The target is a DUF1059 domain-containing protein.

Target sequence: MTTEQQRDEGRTAVQVACDTEVSGCVFLMRTEADDKDRLLEITRDHVSEQHGKEYSLEEIEEQHMTDVEV

Starting nanobody, numbered sequentially along the chain: QVQLVESGGGLVQAGGSLRLSCAASRRSSGIIAMAWFRQAPGKEREFVAKIAFLPDEATYGDSVKGRFTISRDKGKNTVYLQMDSLKPEDTAVYYCAAISAEYYYERLGEYDYWGQGTQVTVSS

Modelled complex:
């Protein structure tokens, strides 16, 4: 029996996650694609406040944000 | 699917150094961490090093701390393993592995993609 069901037409969301195993951080945010700017701002603030690292919104979008099918 | 390609393995004398590279075929937005494992003949696969892409942090296996350094190119899904002060005990096939954001909470602690491996041989 092969693996079932992949949606041929999915709804695309955007997501950012920290890696919990390495950092201990459980931060994950997934939201609507048109709510991307809020996700980027929350991620920037989270990383600055909790990890002491400064990332631009552009860097987060280009390097850390993932399109996911839901 | 993501393909991982390791390079940089070879033969080196004890006390020497090697730098391994692993490149992923997909853009960085699908991968949140990459790691190195190794396996010597007749032994179980051993964790070597892992680097998270967010936050940008690394962790190491006890047997390699202080001698090996994992790093990555910002903006790419390419990681490096700098191996210094090599010992015959480091002889193994070294495998690159990666974790995808899509499956993160479904398969915690598991790696979604694996490379074919590169041989490192450290002679006495």
């Amino acid at each position: 029996m092969t693996t079932e069901q992949q949606r041929d037409e999915g709804r695309t969301a955007v997501q950012v996650a920290c890696d919990t195993e390495v950092s201990g951080c459980v931060f994950l945010m997934r939201t609507e694609a048109d709510d991307k700017d809020r996700l980027l701002e929350i991620t920037r603030d989270h990383v600055s406040e909790q990890h002491g690292k400064e990332y631009s919104l552009e860097e987060i979008e280009e390097q850390h944000m993932t399109d996911v099918e839901v | 699917q993501v393909q991982l390609v390791e390079s940089g393995g070879g033969l080196v004398q004890a006390g020497g150094s090697l730098r391994l590279s692993c490149a992923a075929s997909r853009r960085s937005s699908g991968i949140i961490a990459m790691a190195w494992f190794r396996q010597a003949p007749g032994k179980e696969r051993e964790f070597v090093a892992k680097i998270a892409f967010l936050p940008d942090e690394a962790t190491y296996g006890d047997s390699v701390k202080g001698r090996f350094t994992i790093s990555r190119d910002k903006g790419k899904n390419t990681v490096y393993l700098q191996m210094d002060s090599l010992k015959p005990e480091d002889t193994a096939v070294y495998y690159c592995a990666a974790i995808s954001a899509e499956y993160y909470y479904e398969r915690l602690g598991e790696y979604d993609y694996w490379g074919q491996g590169t041989q490192v041989t450290v002679s006495s």

All structures and binding outcomes here come from computation, not experiment.

The first variant is p.Ala52Glu, in CDR2. The starting design has no reliable pose, so Ala52 has no assignable contacts. The substitution is predicted to be deleterious. The pose stays uncertain, leaving no structural explanation, and the starting design remains the baseline.

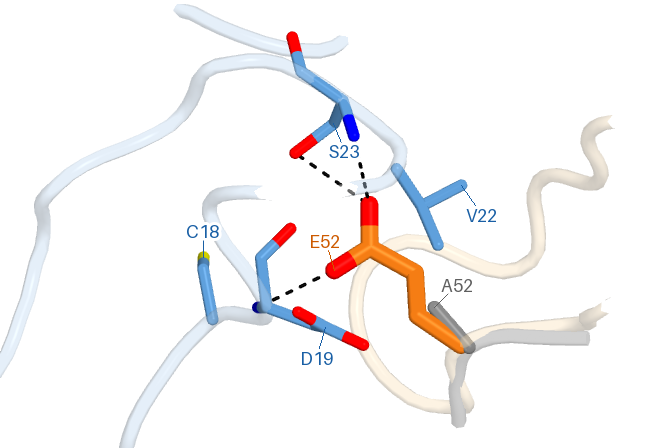
p.Ala52Glu near target Asp19, Val22 and Ser23, with the old side chain gray, the new one orange and target residues blue. Each close-up shows one of several predicted models, with close polar atoms joined by dashes; the text follows the consensus of the predictions, so the two can differ.

In CDR1, p.Gly30Phe replaces a glycine whose partners are likewise unknown. The predicted effect is neutral. The aromatic ring does not settle the pose and is not kept.

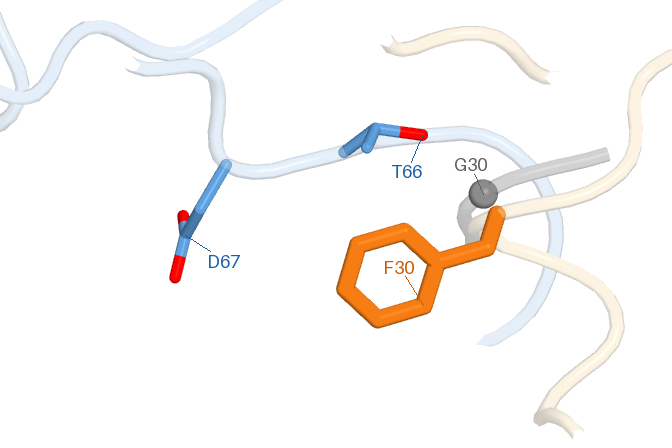
p.Gly30Phe with target Thr66 and Asp67.

The variant p.Ala52Glu + p.Pro55Leu changes two CDR2 residues, neither with defined contacts. It is predicted to be beneficial and becomes the baseline. A pose emerges, with Glu52 against target Asp19, Val22 and Ser23. Leu55 packs against target Val47, His51 and Lys53, and its backbone hydrogen-bonds to that lysine. Since Glu52 alone fared worse, the leucine probably makes the difference, through nonpolar contact or a freer backbone.

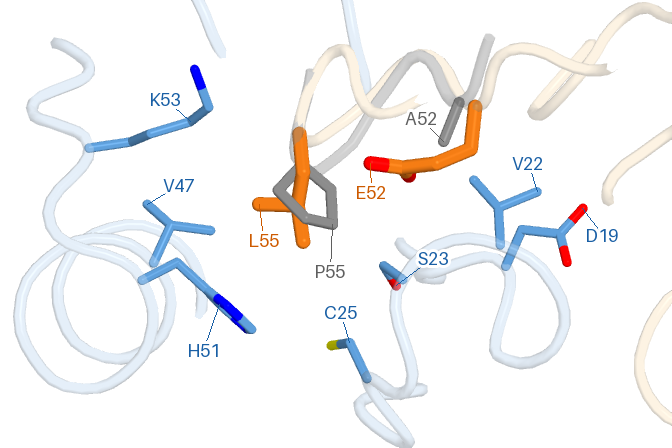
p.Ala52Glu + p.Pro55Leu with target Asp19, Val22, Ser23, Val47, His51 and Lys53.

In CDR3, p.Ala101Pro replaces an alanine that rests on target Thr66 and makes a backbone hydrogen bond to target Gln15. The result is a predicted gain, carried forward. Pro101 only grazes the target, and binder Tyr104 and Tyr105 lose contacts, but binder Gly30 and Glu52 gain hydrogen bonds to target Thr66 and Ser23, respectively. The benefit may be indirect, with proline stiffening the loop.

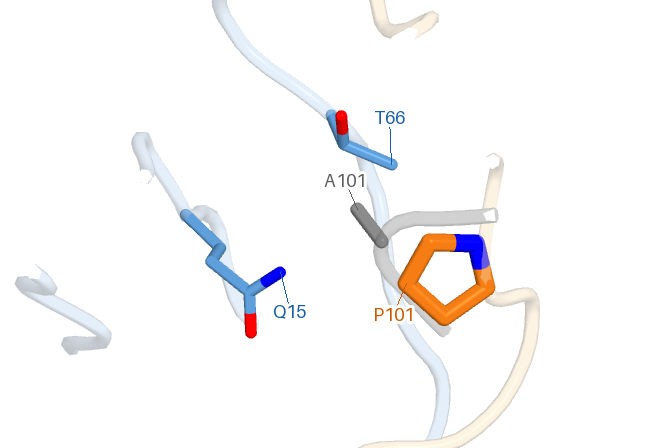
p.Ala101Pro with target Gln15 and Thr66.

The variant p.Gly30Phe + p.Ile32Tyr alters CDR1, where the Gly30 backbone bonds to target Thr66 and Ile32 lies against target Asp19. This pair is predicted to boost binding and joins the baseline. Phe30 packs against target Asp67 and Tyr32 against target Ala17. The rings plausibly cover more of these strands, though their contributions cannot be separated. Phe30 was neutral earlier, in a design without a settled pose.

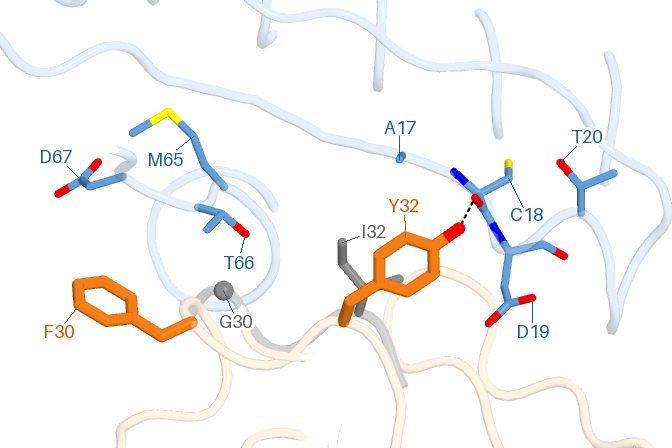
p.Gly30Phe + p.Ile32Tyr with target Ala17, Asp19, Thr66 and Asp67.

All three CDRs change in p.Tyr32Leu + p.Phe53Tyr + p.Glu106Arg. Tyr32 contacts target Ala17, Phe53 brushes target His64, and Glu106 has no stable partner. A large predicted loss follows, so the baseline stands. Leu32 and Tyr53 make only glancing contacts, Arg106 finds no lasting one, and binder Phe30 moves from target Asp67 to Glu62. Disturbed CDR1 packing may be responsible, but no substitution is isolated.

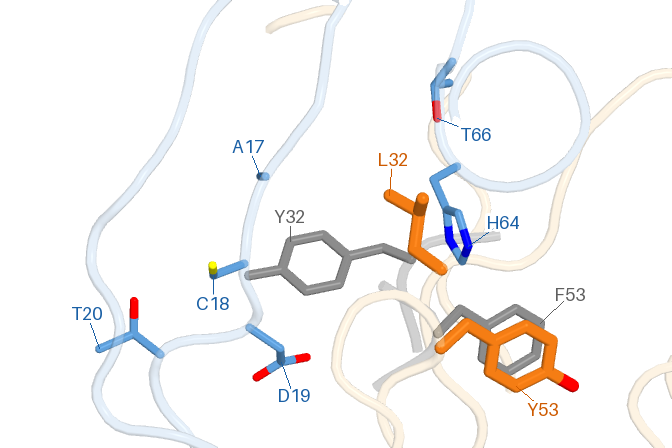
p.Tyr32Leu and p.Phe53Tyr with target Ala17, Asp19, His64 and Thr66.

In p.Phe30Lys + p.Leu54Phe, the outgoing Phe30 lies on target Asp67, while Leu54 in CDR2 sits among target Val16, Cys18, Val47 and His64. The predicted effect is strongly negative, and neither is kept. Lys30 instead bonds to the backbone of target Glu61 and Met65. Phe54 retains the leucine's partners and adds target Thr43, but binder Glu52 and Leu55 lose contacts. The bulkier ring may displace its neighbors, or the loss of the CDR1 ring may matter more.

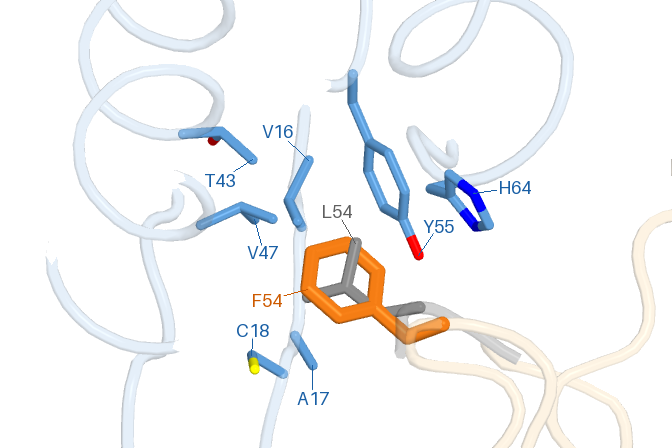
p.Leu54Phe with target Val16, Cys18, Thr43, Val47 and His64.

The substitution p.Ala33Pro affects a CDR1 residue that just reaches target Asp19. It is predicted to be beneficial and is adopted. Pro33 has no lasting target contact, but the pose shifts. Binder Tyr32 leaves target Ala17, while binder Ser29 trades target Gln63 for Asp67, making hydrogen bonds that include a backbone-to-backbone one. Proline probably shapes CDR1 to lie along that target strand.

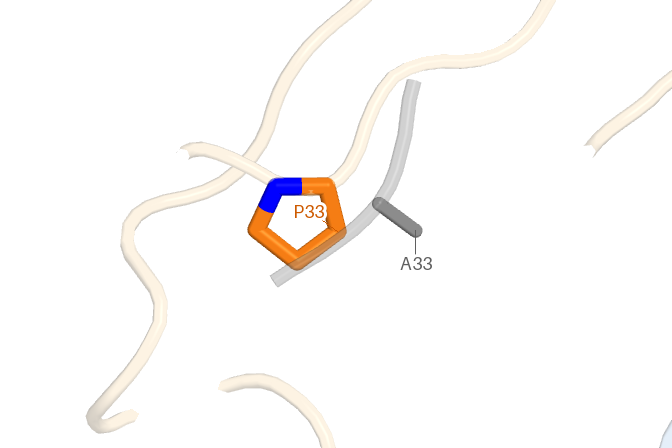
p.Ala33Pro, with the old binder laid onto the new pose and no target residue close enough to draw.

The variant p.Ser29Glu + p.Glu102Ser + p.Tyr104Gln replaces that serine on target Asp67 and two CDR3 residues. Glu102 packs against target Val68 and the like-charged Glu69, and Tyr104 packs against and hydrogen-bonds to target Asp19. The combination is predicted to diminish binding and is dropped. Ser102 bonds to the backbone of target Glu69, but Glu29 and Gln104 keep only faint contacts. Those losses, and an acid beside target Asp67, probably outweigh any relief of repulsion at position 102.

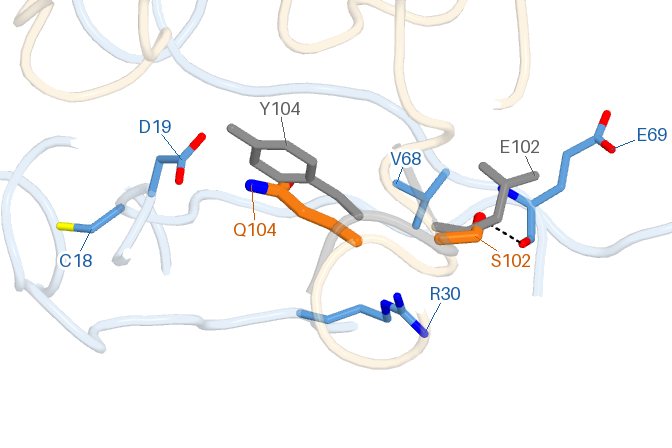
p.Glu102Ser and p.Tyr104Gln with target Asp19, Arg30, Val68 and Glu69.

Within CDR3, p.Pro101Ile + p.Glu102Tyr + p.Gly109Arg replaces Pro101, now packed against target Thr66 and Val68, along with Glu102 and a glycine skimming target Glu21. The backbones of Pro101 and Glu102 bond to target Gln15 and Arg30, respectively. The variant is predicted to be strongly deleterious, leaving the baseline unchanged. Arg109 forms a salt bridge with target Glu21, and Tyr102 lies against target Glu69 and Val70. However, both backbone bonds disappear, as do those from binder Ser29 and Ile31 to target Asp67 and Thr66. The new contacts apparently cannot make up for this.

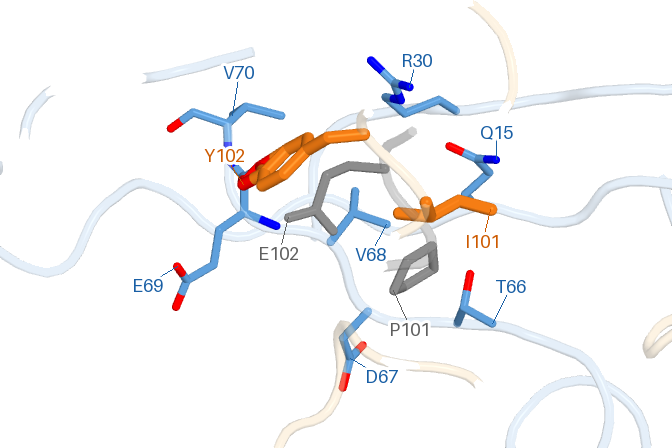
p.Pro101Ile and p.Glu102Tyr with target Gln15, Arg30, Thr66, Val68 and Glu69.

In p.Arg26Ala + p.Phe30Tyr + p.Phe53Tyr, the CDR1 arginine has no persistent partner, Phe30 covers target Asp67, Val68 and Glu69, and the Phe53 backbone bonds to target His64. The predicted effect is positive, giving a new baseline. Ala26 stays off the target. Tyr30 keeps the packing and adds a hydrogen bond to target Glu69, while Tyr53 bonds to target Gln15 and packs against target His64 and Thr66. Both hydroxyls find polar partners, a likely source of the shared gain.

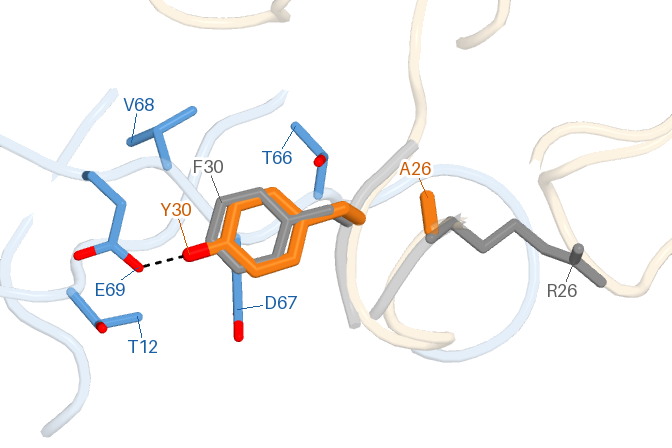
p.Arg26Ala and p.Phe30Tyr with target Thr66, Asp67, Val68 and Glu69.

The reversion p.Tyr53Phe removes only the hydroxyl of the residue that bonds to target Gln15. It brings a predicted loss, so tyrosine stays. Phe53 still contacts target His64 but loses Gln15 and Thr66, and binder framework Lys76 loses contacts with target Glu61, Glu62 and Gln63. This isolates the hydroxyl as useful in this baseline, although Tyr53 did not rescue the earlier variant containing Leu32 and Arg106.

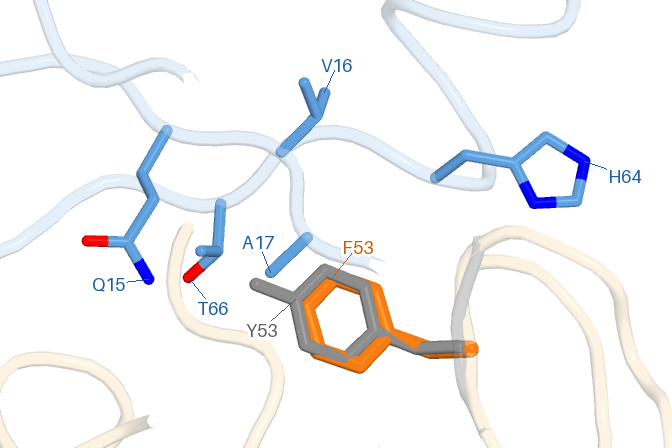
p.Tyr53Phe with target Gln15, His64 and Thr66.

In CDR3, p.Leu108Asn replaces a leucine resting on target Glu21. It is predicted to be neutral and is not adopted. Asn108 makes the same contact, suggesting that this spot does not need a hydrophobic side chain.

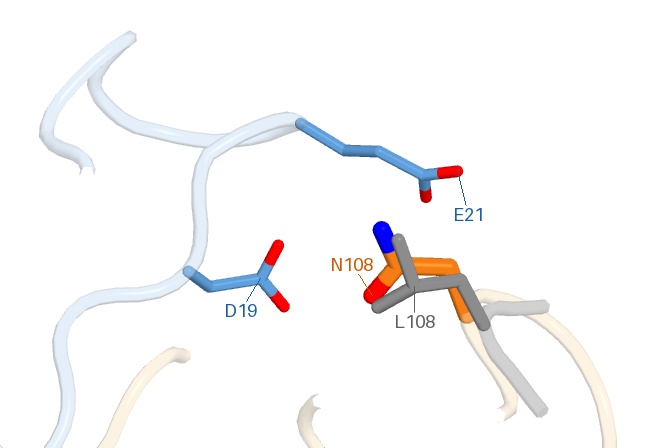
p.Leu108Asn with target Asp19 and Glu21.

The variant p.Leu54Glu + p.Tyr105Asp introduces two acids. Leu54 now nestles among target Val16, Ala17, Phe27, Thr43, Val47 and His64, and Tyr105 in CDR3 lies on target Leu28. Predicted binding is greatly diminished, and the baseline holds. No reliable pose remains. Both sites are largely nonpolar, so either charge could be at fault.

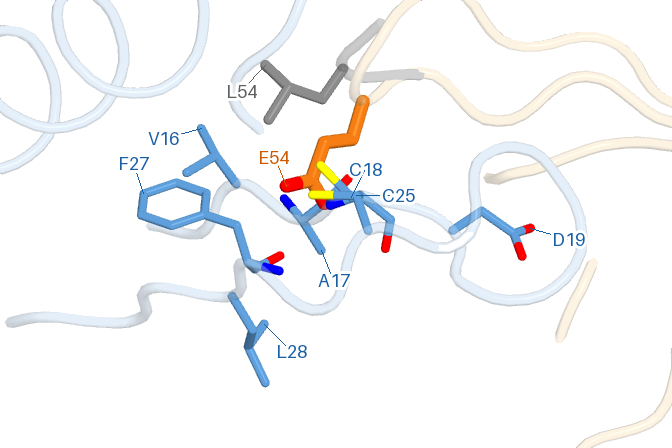
p.Leu54Glu, laid onto the earlier design's pose, with target Val16, Ala17, Phe27 and Leu28.

With p.Leu54Asp, only the leucine in that pocket changes. The predicted loss is large, and leucine is retained. The pose again becomes uncertain, showing that one acid here is enough. Burying a carboxylate probably costs hydration while giving up hydrophobic packing.

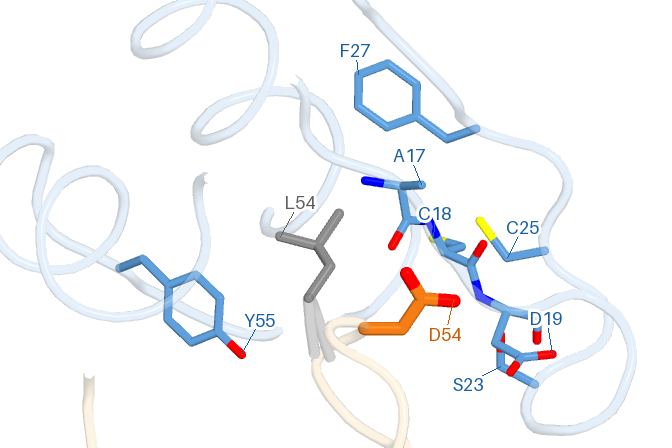
p.Leu54Asp, laid onto the earlier design's pose, with target Ala17, Cys18, Phe27 and Tyr55.

The variant p.Tyr53Phe + p.Leu54Phe + p.Glu106Pro changes the tyrosine bonded to target Gln15, the pocket leucine and a CDR3 glutamate with no stable contact. Its predicted effect is strongly negative, and it is set aside. Phe53 loses the Gln15 bond, and Pro106 has no lasting partner. Phe54 also reaches target Cys18 and His46, but binder Leu55 comes away from target Cys18 and Val47. Both Phe54 variants disturb Leu55, which suggests crowding, although neither tests the ring alone.

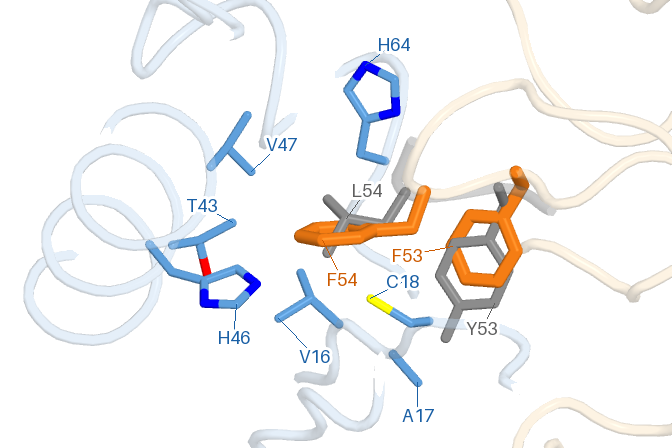
p.Tyr53Phe and p.Leu54Phe with target Val16, Cys18, Thr43, His46, Val47 and His64.

The best design is the baseline established by p.Arg26Ala + p.Phe30Tyr + p.Phe53Tyr, which also carries Tyr32, Pro33, Glu52, Leu55 and Pro101. It has a confidently modelled interface and a large predicted gain over the start.

Final sequence: QVQLVESGGGLVQAGGSLRLSCAASARSSYIYPMAWFRQAPGKEREFVAKIEYLLDEATYGDSVKGRFTISRDKGKNTVYLQMDSLKPEDTAVYYCAAISPEYYYERLGEYDYWGQGTQVTVSS

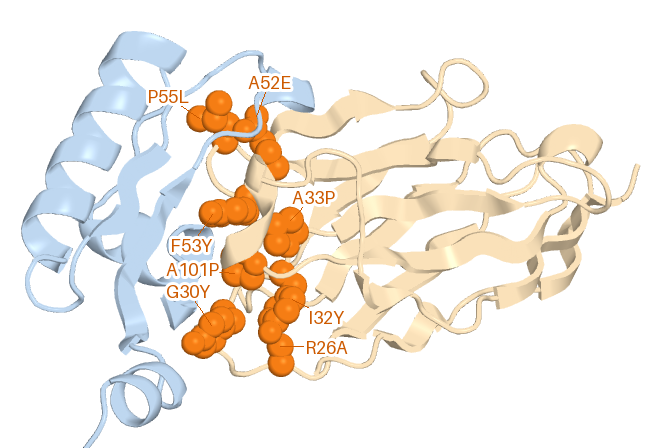
The whole final complex, with the target pale blue, the binder pale orange and side chains that differ from the start as orange spheres.

For this target, the predictions favor a hydrophobic CDR2 core. Binder Leu54 fills the pocket around target Val16, Phe27 and Val47, and Leu55 packs beside it against target Val47 and His51. Binder position 53 prefers tyrosine, whose hydroxyl reaches target Gln15.

They also favor a CDR1 that follows the target strand from Thr66 to Glu69, with a small polar Ser29, a backbone bond from Ile31 and an aromatic Tyr30. Prolines at binder positions 33 and 101 probably help by shaping the loops. Around this core, binder Glu52 bonds to target Ser23 and Tyr104 to target Asp19. Binder Arg27 pairs with target Glu69, and binder Lys50 with target Asp19 and Glu21, though neither was varied. Binder position 108 tolerates asparagine.

The predictions argue against acids at binder position 54 and, less directly, against a larger ring there or an acid at position 29. They also disfavor new side-chain contacts, even a salt bridge, that come at the expense of backbone hydrogen bonds to the target's strands.